# A minibinder against bacterial DNA primase

The surface that the binder covers on bacterial DNA primase consists of short strands and their adjoining loops, with a phenylalanine set among small, polar and charged residues. The 76-residue minibinder meets it with helices 1 and 4. Every structure and binding effect described here comes from computation, not experiment.

Target sequence: MAHQSHLRPDSARIGTIDFPTVNRAALAALPALLGRWLPDGKKQGHEWVSRNPKRGDRKPGSFSVNLNTGRWADFAEADARGGDVISLAAYLASVTQYEAACELAKMLGLKGGAE

Starting binder sequence: SRRRIRDRALTFAEMQGYEDLAEVERLAREAVESPEGFERLAEALREIGALTPAGRVNERALLETLREDWEALRRQ

This is the structural model for those sequences.
């Protein structure tokens, strides 16, 4: 059998972005990221509280990101919530979570992870 | 909808570190049944919001939006 393809190259090629690694790095850099993404926000305890830039937001403090966990929500919108920084980036940029993870990895200088 | 009221209340309580989420869910369910139920939910969320600086800032937007959802649900 001379035509055997090896799963190892295919396994190495499953080099999708490692979401846990990206989320940890993004969480560590979160204050700097939020200064860029939500510049009108302010730290309130362990949360960054801001207007939602995707709405003409007239309600102060409706959008919150927990700096310790990356959990976030817009309390003026039921479906605007997420559990990590990748989902936050995806929401703010209106892209898929995979696309957001790729952009975060690039921005943070991460090489391909467990890809 | 009643799902919006439930989800918003639970998310707020969870982000404030409130542990009795079953109580919040029960209050959200009661809120859609009567004005008195809504006021009990609102009072509980004010108390939960007072636990953190972020909760105090977000409380007004939360409660205004919940009341809007509640009033819309009552018109149906």
């Amino acid at each position: 059998m001379a035509h055997q393809s090896h799963l190892r190259p295919d396994s190495a090629r499953i080099g999708t972005i490692d979401f846990p690694t990206v989320n940890r790095a993004a969480l560590a850099a979160l204050p700097a990221l939020l200064g860029r993404w939500l510049p009108d926000g302010k730290k309130q305890g362990h949360e960054w509280v801001s207007r939602n830039p995707k709405r003409g937001d007239r309600k102060p403090g409706s959008f919150s990101v927990n700096l310790n966990t990356g959990r976030w929500a817009d309390f003026a919108e039921a479906d605007a919530r997420g559990g990590d920084v990748i989902s936050l980036a995806a929401y703010l940029a209106s892209v898929t979570q995979y696309e957001a993870a790729c952009e975060l990895a690039k921005m943070l200088g991460l090489k391909g992870g467990a890809e | 909808s009643r799902r919006r009221i439930r989800d918003r209340a639970l998310t707020f309580a969870e982000m404030q570190g409130y542990e009795d989420l079953a109580e919040v869910e029960r209050l959200a369910r009661e809120a859609v049944e009567s004005p008195e139920g809504f006021e009990r939910l609102a009072e509980a969320l004010r108390e939960i919001g007072a636990l953190t600086p972020a909760g105090r800032v977000n409380e007004r937007a939360l409660l205004e939006t919940l009341r809007e959802d509640w009033e819309a649900l009552r018109r149906q």

Each design is made from, and compared with, the best so far, called the parent. Substitutions always refer to the binder.

## Helix 1 and the Phe75 loop

The first design is p.Arg8Tyr + p.Leu62Phe. Binder Arg8 hydrogen-bonds to the backbone of target Phe75 and Ala76 and lies against Ala78, while binder Leu62 rests on Phe75. The design ranks lower and cannot be placed reliably on the target. The added rings may crowd the loop, although either could be responsible.

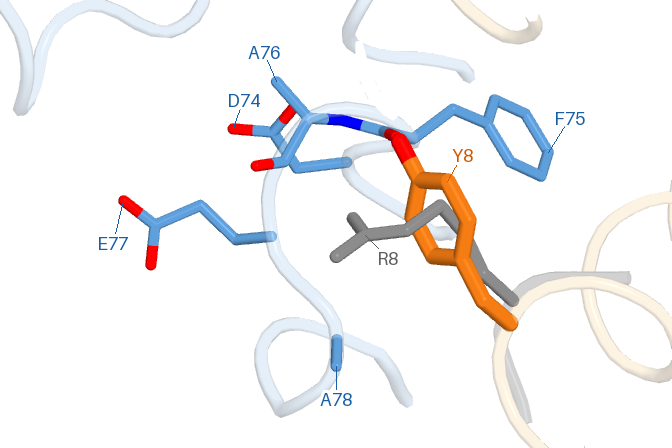
Binder p.Arg8Tyr, laid onto the parent's pose beside target Phe75, Ala76 and Ala78, with the old side chain gray, the new one orange and target residues blue. The close-ups each come from a single predicted structure, whose polar contacts are dashed; the text goes by what most predictions agree on, which may be fewer bonds.

Next, p.Arg8Ala alone removes the side chain that bonds to this loop's backbone. It is a better predicted binder and becomes the parent. Ala8 only grazes target Phe75, suggesting that the long, flexible arginine costs more to accommodate than its hydrogen bonds repay.

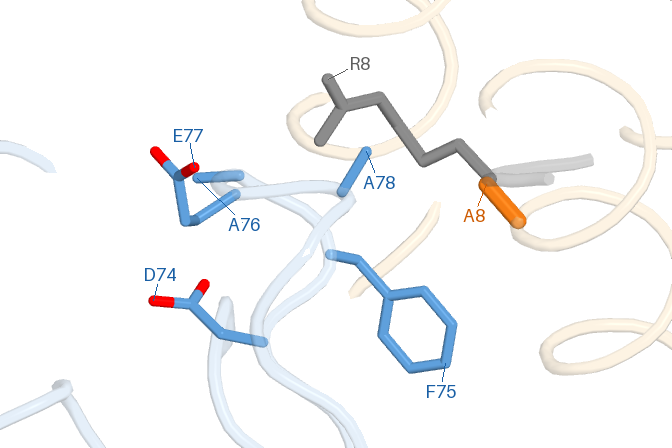
Binder p.Arg8Ala beside target residues Asp74 to Ala78.

In p.Ala8Asn + p.Gln16Arg, the original residues make only glancing contact, with target Phe75 and Glu47 respectively. Predicted binding is stronger, and both substitutions are carried forward. Asn8 hydrogen-bonds to the backbone of target Phe75 and touches Ala78, while Arg16 forms a salt bridge with target Glu47. Nearby contacts also shift, with binder Asp7 and Thr11 gaining hydrogen bonds to target Arg81. A compact amide and a complementary charge could each help.

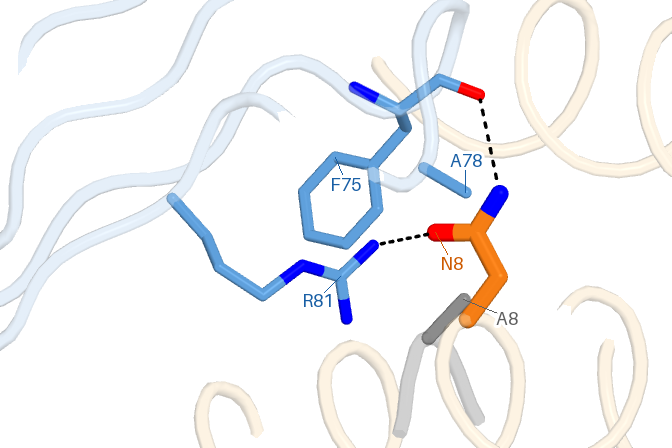
Binder p.Ala8Asn with target Phe75, Ala78 and Arg81.

## The strand face and positions beyond it

On helix 4, p.Val57Leu + p.Glu64Pro replaces a valine seated on target Gln44 and Val49 and a glutamate that brushes target Lys59. The design ranks far lower, with no dependable binding arrangement. Proline lacks the backbone hydrogen that a helix needs and is a plausible cause, though the larger leucine may also fit badly.

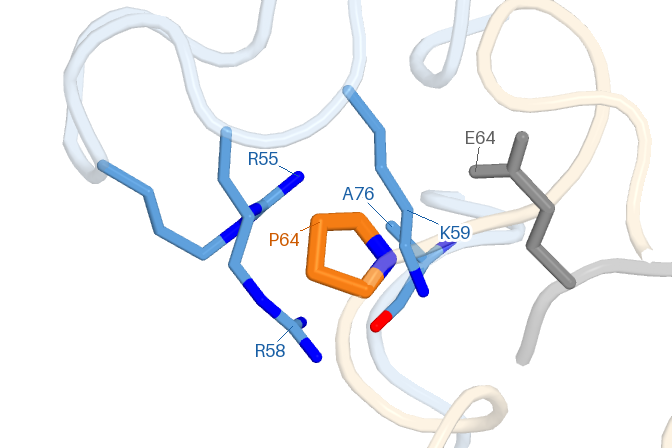
Binder p.Glu64Pro, superposed on the parent's pose near target Arg55, Arg58, Lys59 and Ala76.

Binder Phe12 contacts target Phe75, as does Met15, which also lies across target Ser64, Arg71 and Trp72. Changing both, in p.Phe12Ser + p.Met15Tyr, gives a much poorer predicted binder whose position is uncertain. Serine probably leaves a hydrophobic gap, and a rigid tyrosine may not follow the surface as methionine does.

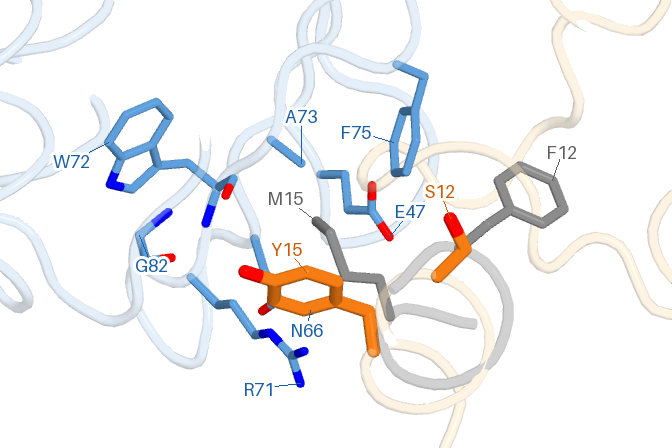
Binder p.Phe12Ser + p.Met15Tyr, laid onto the parent's pose near target Arg71, Trp72 and Phe75.

The design p.Tyr18Asn + p.Leu51Gln alters a loop residue and a helix 3 residue, neither in lasting contact with the target. The modelled interaction gets much stronger, making this the new parent. The replacements also stay off the target. Binder Asn8 gains packing on target Phe75, while Asp7 and Thr11 lose their hydrogen bonds to target Arg81. These contacts do not explain so large a gain; an effect on the binder's own fold is possible.

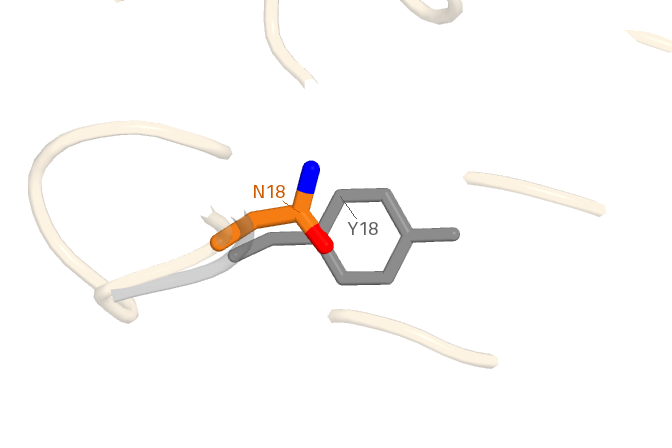
Binder p.Tyr18Asn, with no target residue near enough to be drawn.

## Contacts with Glu47, Arg71 and Arg81

With p.Arg16Glu + p.Glu64Asn, the residues replaced are the salt-bridge partner of target Glu47 and the glutamate that skims target Lys59. Predicted binding is weaker. Glu16 now puts a negative charge beside target Glu47, Asn64 finds no regular partner, and binder Asn8 exchanges target Phe75 for Arg81. Repulsion is the likeliest explanation, although the charge reversal is not tested alone.

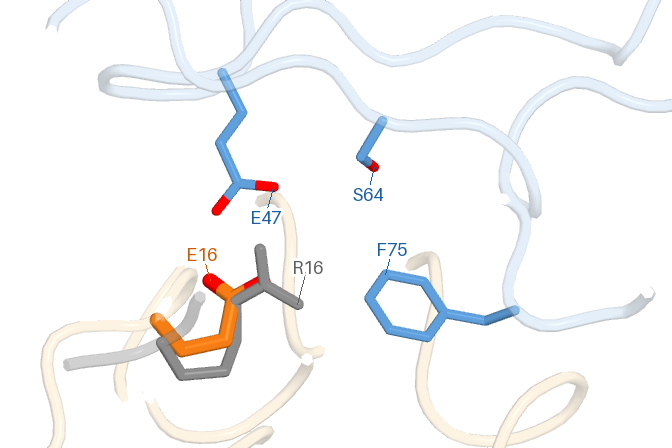
Binder p.Arg16Glu with target Glu47, Ser64 and Phe75.

Binder Glu14 lies along target Arg71 and pairs with its charge. Its replacement, p.Glu14Trp, is predicted to weaken binding. Tryptophan still lies against the arginine and there is a backbone hydrogen bond, but these apparently do not make up for the lost salt bridge.

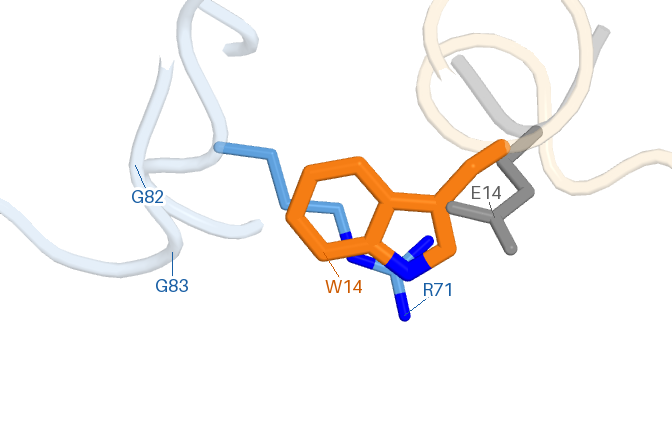
Binder p.Glu14Trp beside target Arg71, Gly82 and Gly83.

In p.Asp7Glu + p.Phe12Gly, the aspartate is salt-bridged to target Arg81 and the phenylalanine rests on target Phe75. The result ranks far lower, and its placement is unresolved. Since glutamate preserves the charge, suspicion falls mainly on glycine, which removes the ring and tends to destabilize helices.

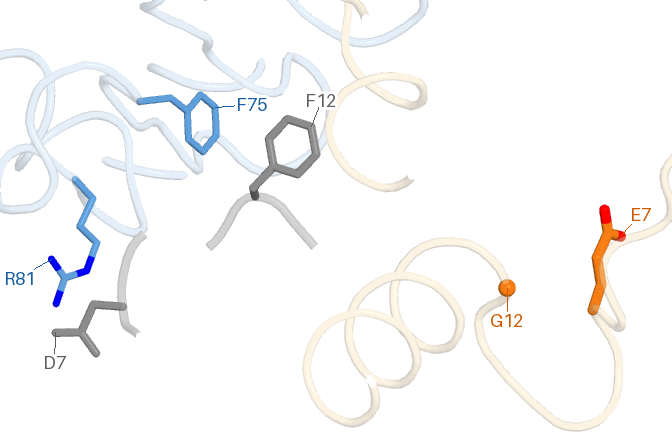
Binder p.Asp7Glu + p.Phe12Gly, overlaid on the parent's pose with target Phe75 and Arg81.

## Along helix 4 and across to helix 1

The pair p.Pro53Leu + p.Leu62Ile changes residues touching target Gln44 and Phe75, respectively. Predicted binding is much weaker, and no trustworthy complex emerges. Proline may help define the start of helix 4, and isoleucine, branching closer to the backbone, may fit Phe75 less well than leucine.

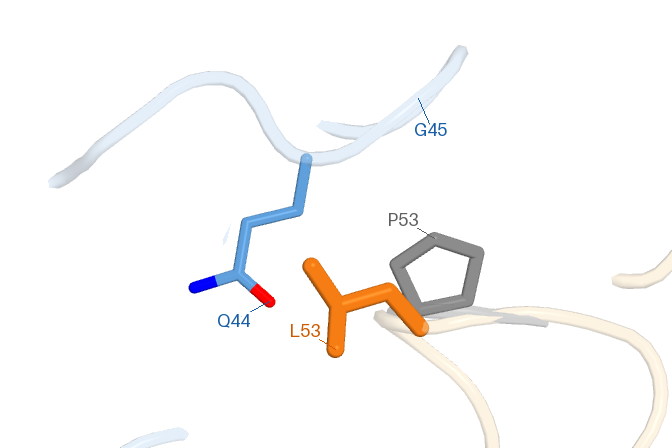
Binder p.Pro53Leu near target Gln44 and Gly45.

The design p.Glu14Asp + p.Ala61Arg shortens the partner of target Arg71 and enlarges an alanine tucked against target Lys59 and Ser62. It is a far poorer predicted binder. Asp14 keeps the salt bridge. Arg61 touches target Ser62 and Ala76 but approaches the like charge of Arg55, and binder Thr65 loses its hydrogen bond to target Lys59. A bulky cation in this positive neighborhood is probably the main problem.

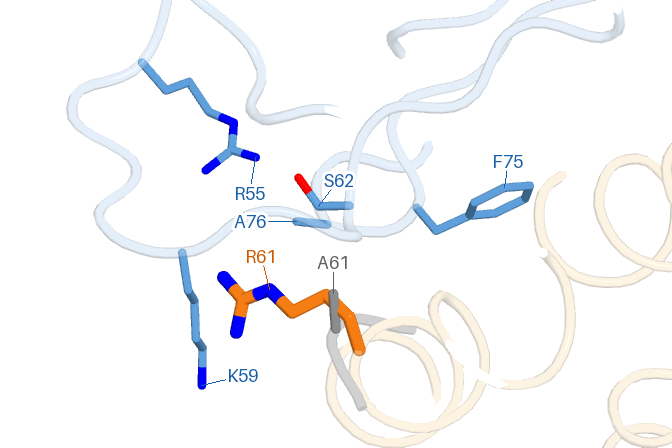
Binder p.Ala61Arg among target Arg55, Lys59, Ser62, Phe75 and Ala76.

For p.Met15Ser + p.Arg16Lys, the starting points are the methionine spanning target Ser64, Arg71, Trp72 and Phe75 and the arginine paired with target Glu47. The modelled interaction gets far weaker, leaving the binder's location in doubt. Lysine retains a positive charge, so the loss of methionine's broad packing seems the greater cost.

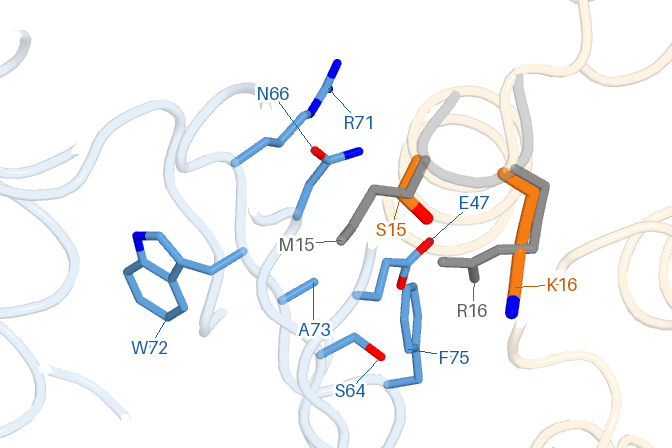
Binder p.Met15Ser + p.Arg16Lys, laid onto the parent's pose near target Glu47, Ser64, Arg71, Trp72 and Phe75.

## Phe75 and its surroundings

In p.Phe12Tyr + p.Asp69Ser, a hydroxyl is added to the ring on target Phe75, and an aspartate just reaching target Ala78 is replaced. This design ranks lower. Both new residues keep those contacts, but binder Asn8 moves from target Phe75 to the Ala78 backbone and Arg81. The hydroxyl may disturb the local fit, though a contribution from Ser69 cannot be excluded.

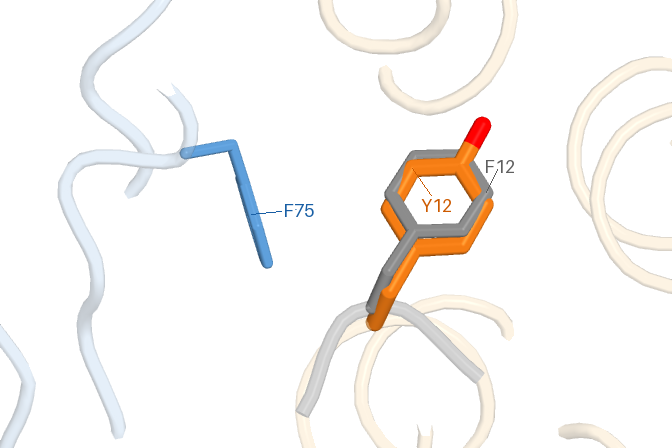
Binder p.Phe12Tyr with target Phe75.

Binder Ala54 sits against target Glu47, and binder Glu68 forms a salt bridge with target Lys59. Together, p.Ala54Asn + p.Glu68Trp are predicted to weaken binding greatly, and the model settles on no convincing orientation. Asparagine may be too large for the alanine's space, while tryptophan cannot supply the charge pair.

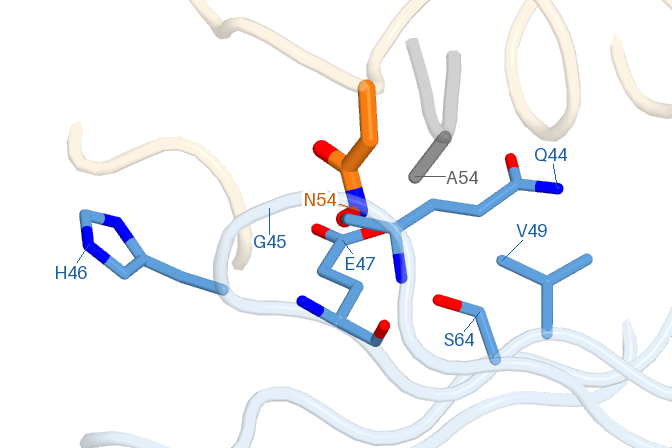
Binder p.Ala54Asn near target Gln44, Glu47, Val49 and Ser64.

Both residues replaced in p.Phe12Leu + p.Leu62Glu lie against target Phe75. Predicted binding is far weaker. Leu12 still contacts the ring, but Glu62 scarcely reaches it, and binder Arg4 and Asp7 lose their salt bridges to target Asp79 and Arg81. Thinner hydrophobic cover and a charge beside the ring probably unsettle the wider interface.

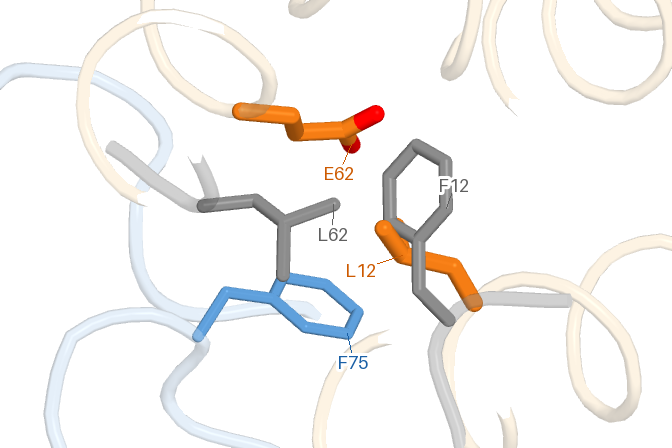
Binder p.Phe12Leu + p.Leu62Glu around target Phe75.

The design p.Asn8Tyr + p.Asn58Met replaces asparagines that both touch target Phe75. Asn8 also contacts target Ala78 and bonds to the Phe75 backbone, while Asn58 bonds to target Ser64 and the Gly61 backbone. It ranks much lower and has no well-defined placement. Tyrosine may again crowd position 8, and methionine cannot reproduce an amide's hydrogen bonds.

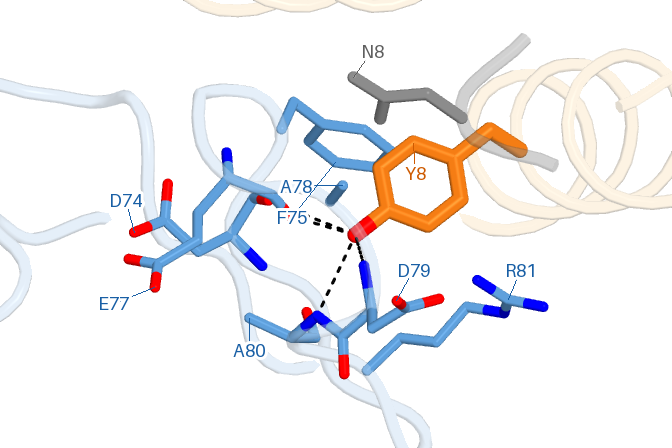
Binder p.Asn8Tyr beside target Phe75, Ala78 and Arg81.

On its own, p.Asn58Asp changes the residue linking target Gly61, Ser64 and Phe75 while preserving its shape. The modelled interaction gets far weaker, and the binding geometry is uncertain. Aspartate's side chain cannot donate a hydrogen bond and would place a charge against the ring, suggesting that the neutral amide itself matters.

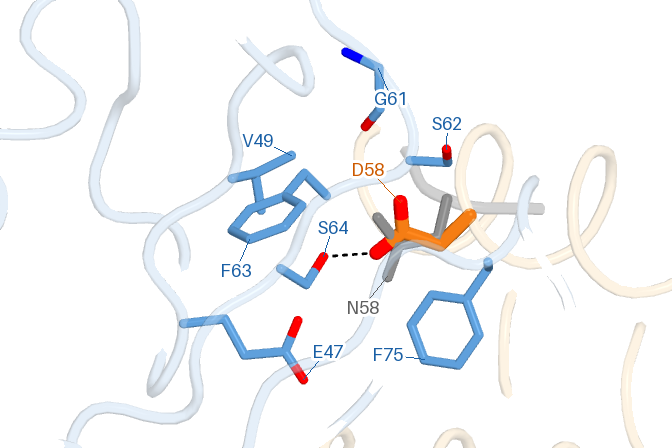
Binder p.Asn58Asp among target Glu47, Gly61, Ser64 and Phe75.

## The interface as a whole

The best design carries p.Arg8Asn + p.Gln16Arg + p.Tyr18Asn + p.Leu51Gln. It ranks far higher than the starting binder, and its interface is predicted with confidence.

Final binder sequence: SRRRIRDNALTFAEMRGNEDLAEVERLAREAVESPEGFERLAEALREIGAQTPAGRVNERALLETLREDWEALRRQ

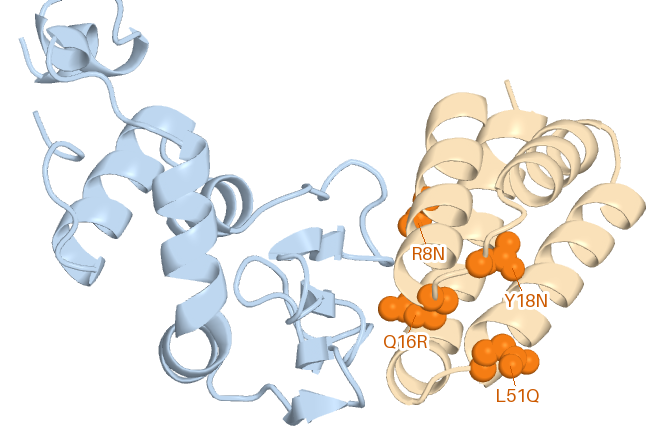
The final complex, with the target pale blue, the binder pale orange and side chains that differ from the start as orange spheres.

The predictions favor hydrophobic cover for target Phe75 from binder Phe12, Met15 and Leu62, supported by neutral amides. Asn58, which reaches target Gly61 and Ser64, has direct support from a single substitution. Position 8 appears to suit a compact residue, alanine or asparagine, more than arginine or tyrosine.

Around this center, the favored design matches the target's charges: binder Arg3 and Arg4 with Asp79, Asp7 with Arg81, Glu14 with Arg71, Arg16 with Glu47, and Glu68 with Lys59. It keeps small side chains at binder positions 54 and 61, Pro53 and Val57 against target Gln44, and polar Asn18 and Gln51 away from the interface.

Most substitutions come in pairs, so individual assignments remain tentative. Taken together, the predictions argue against stripping packing from target Phe75, placing acids beside its ring, bringing like charges near target Glu47 or Arg55, and putting glycine or proline within the binding helices.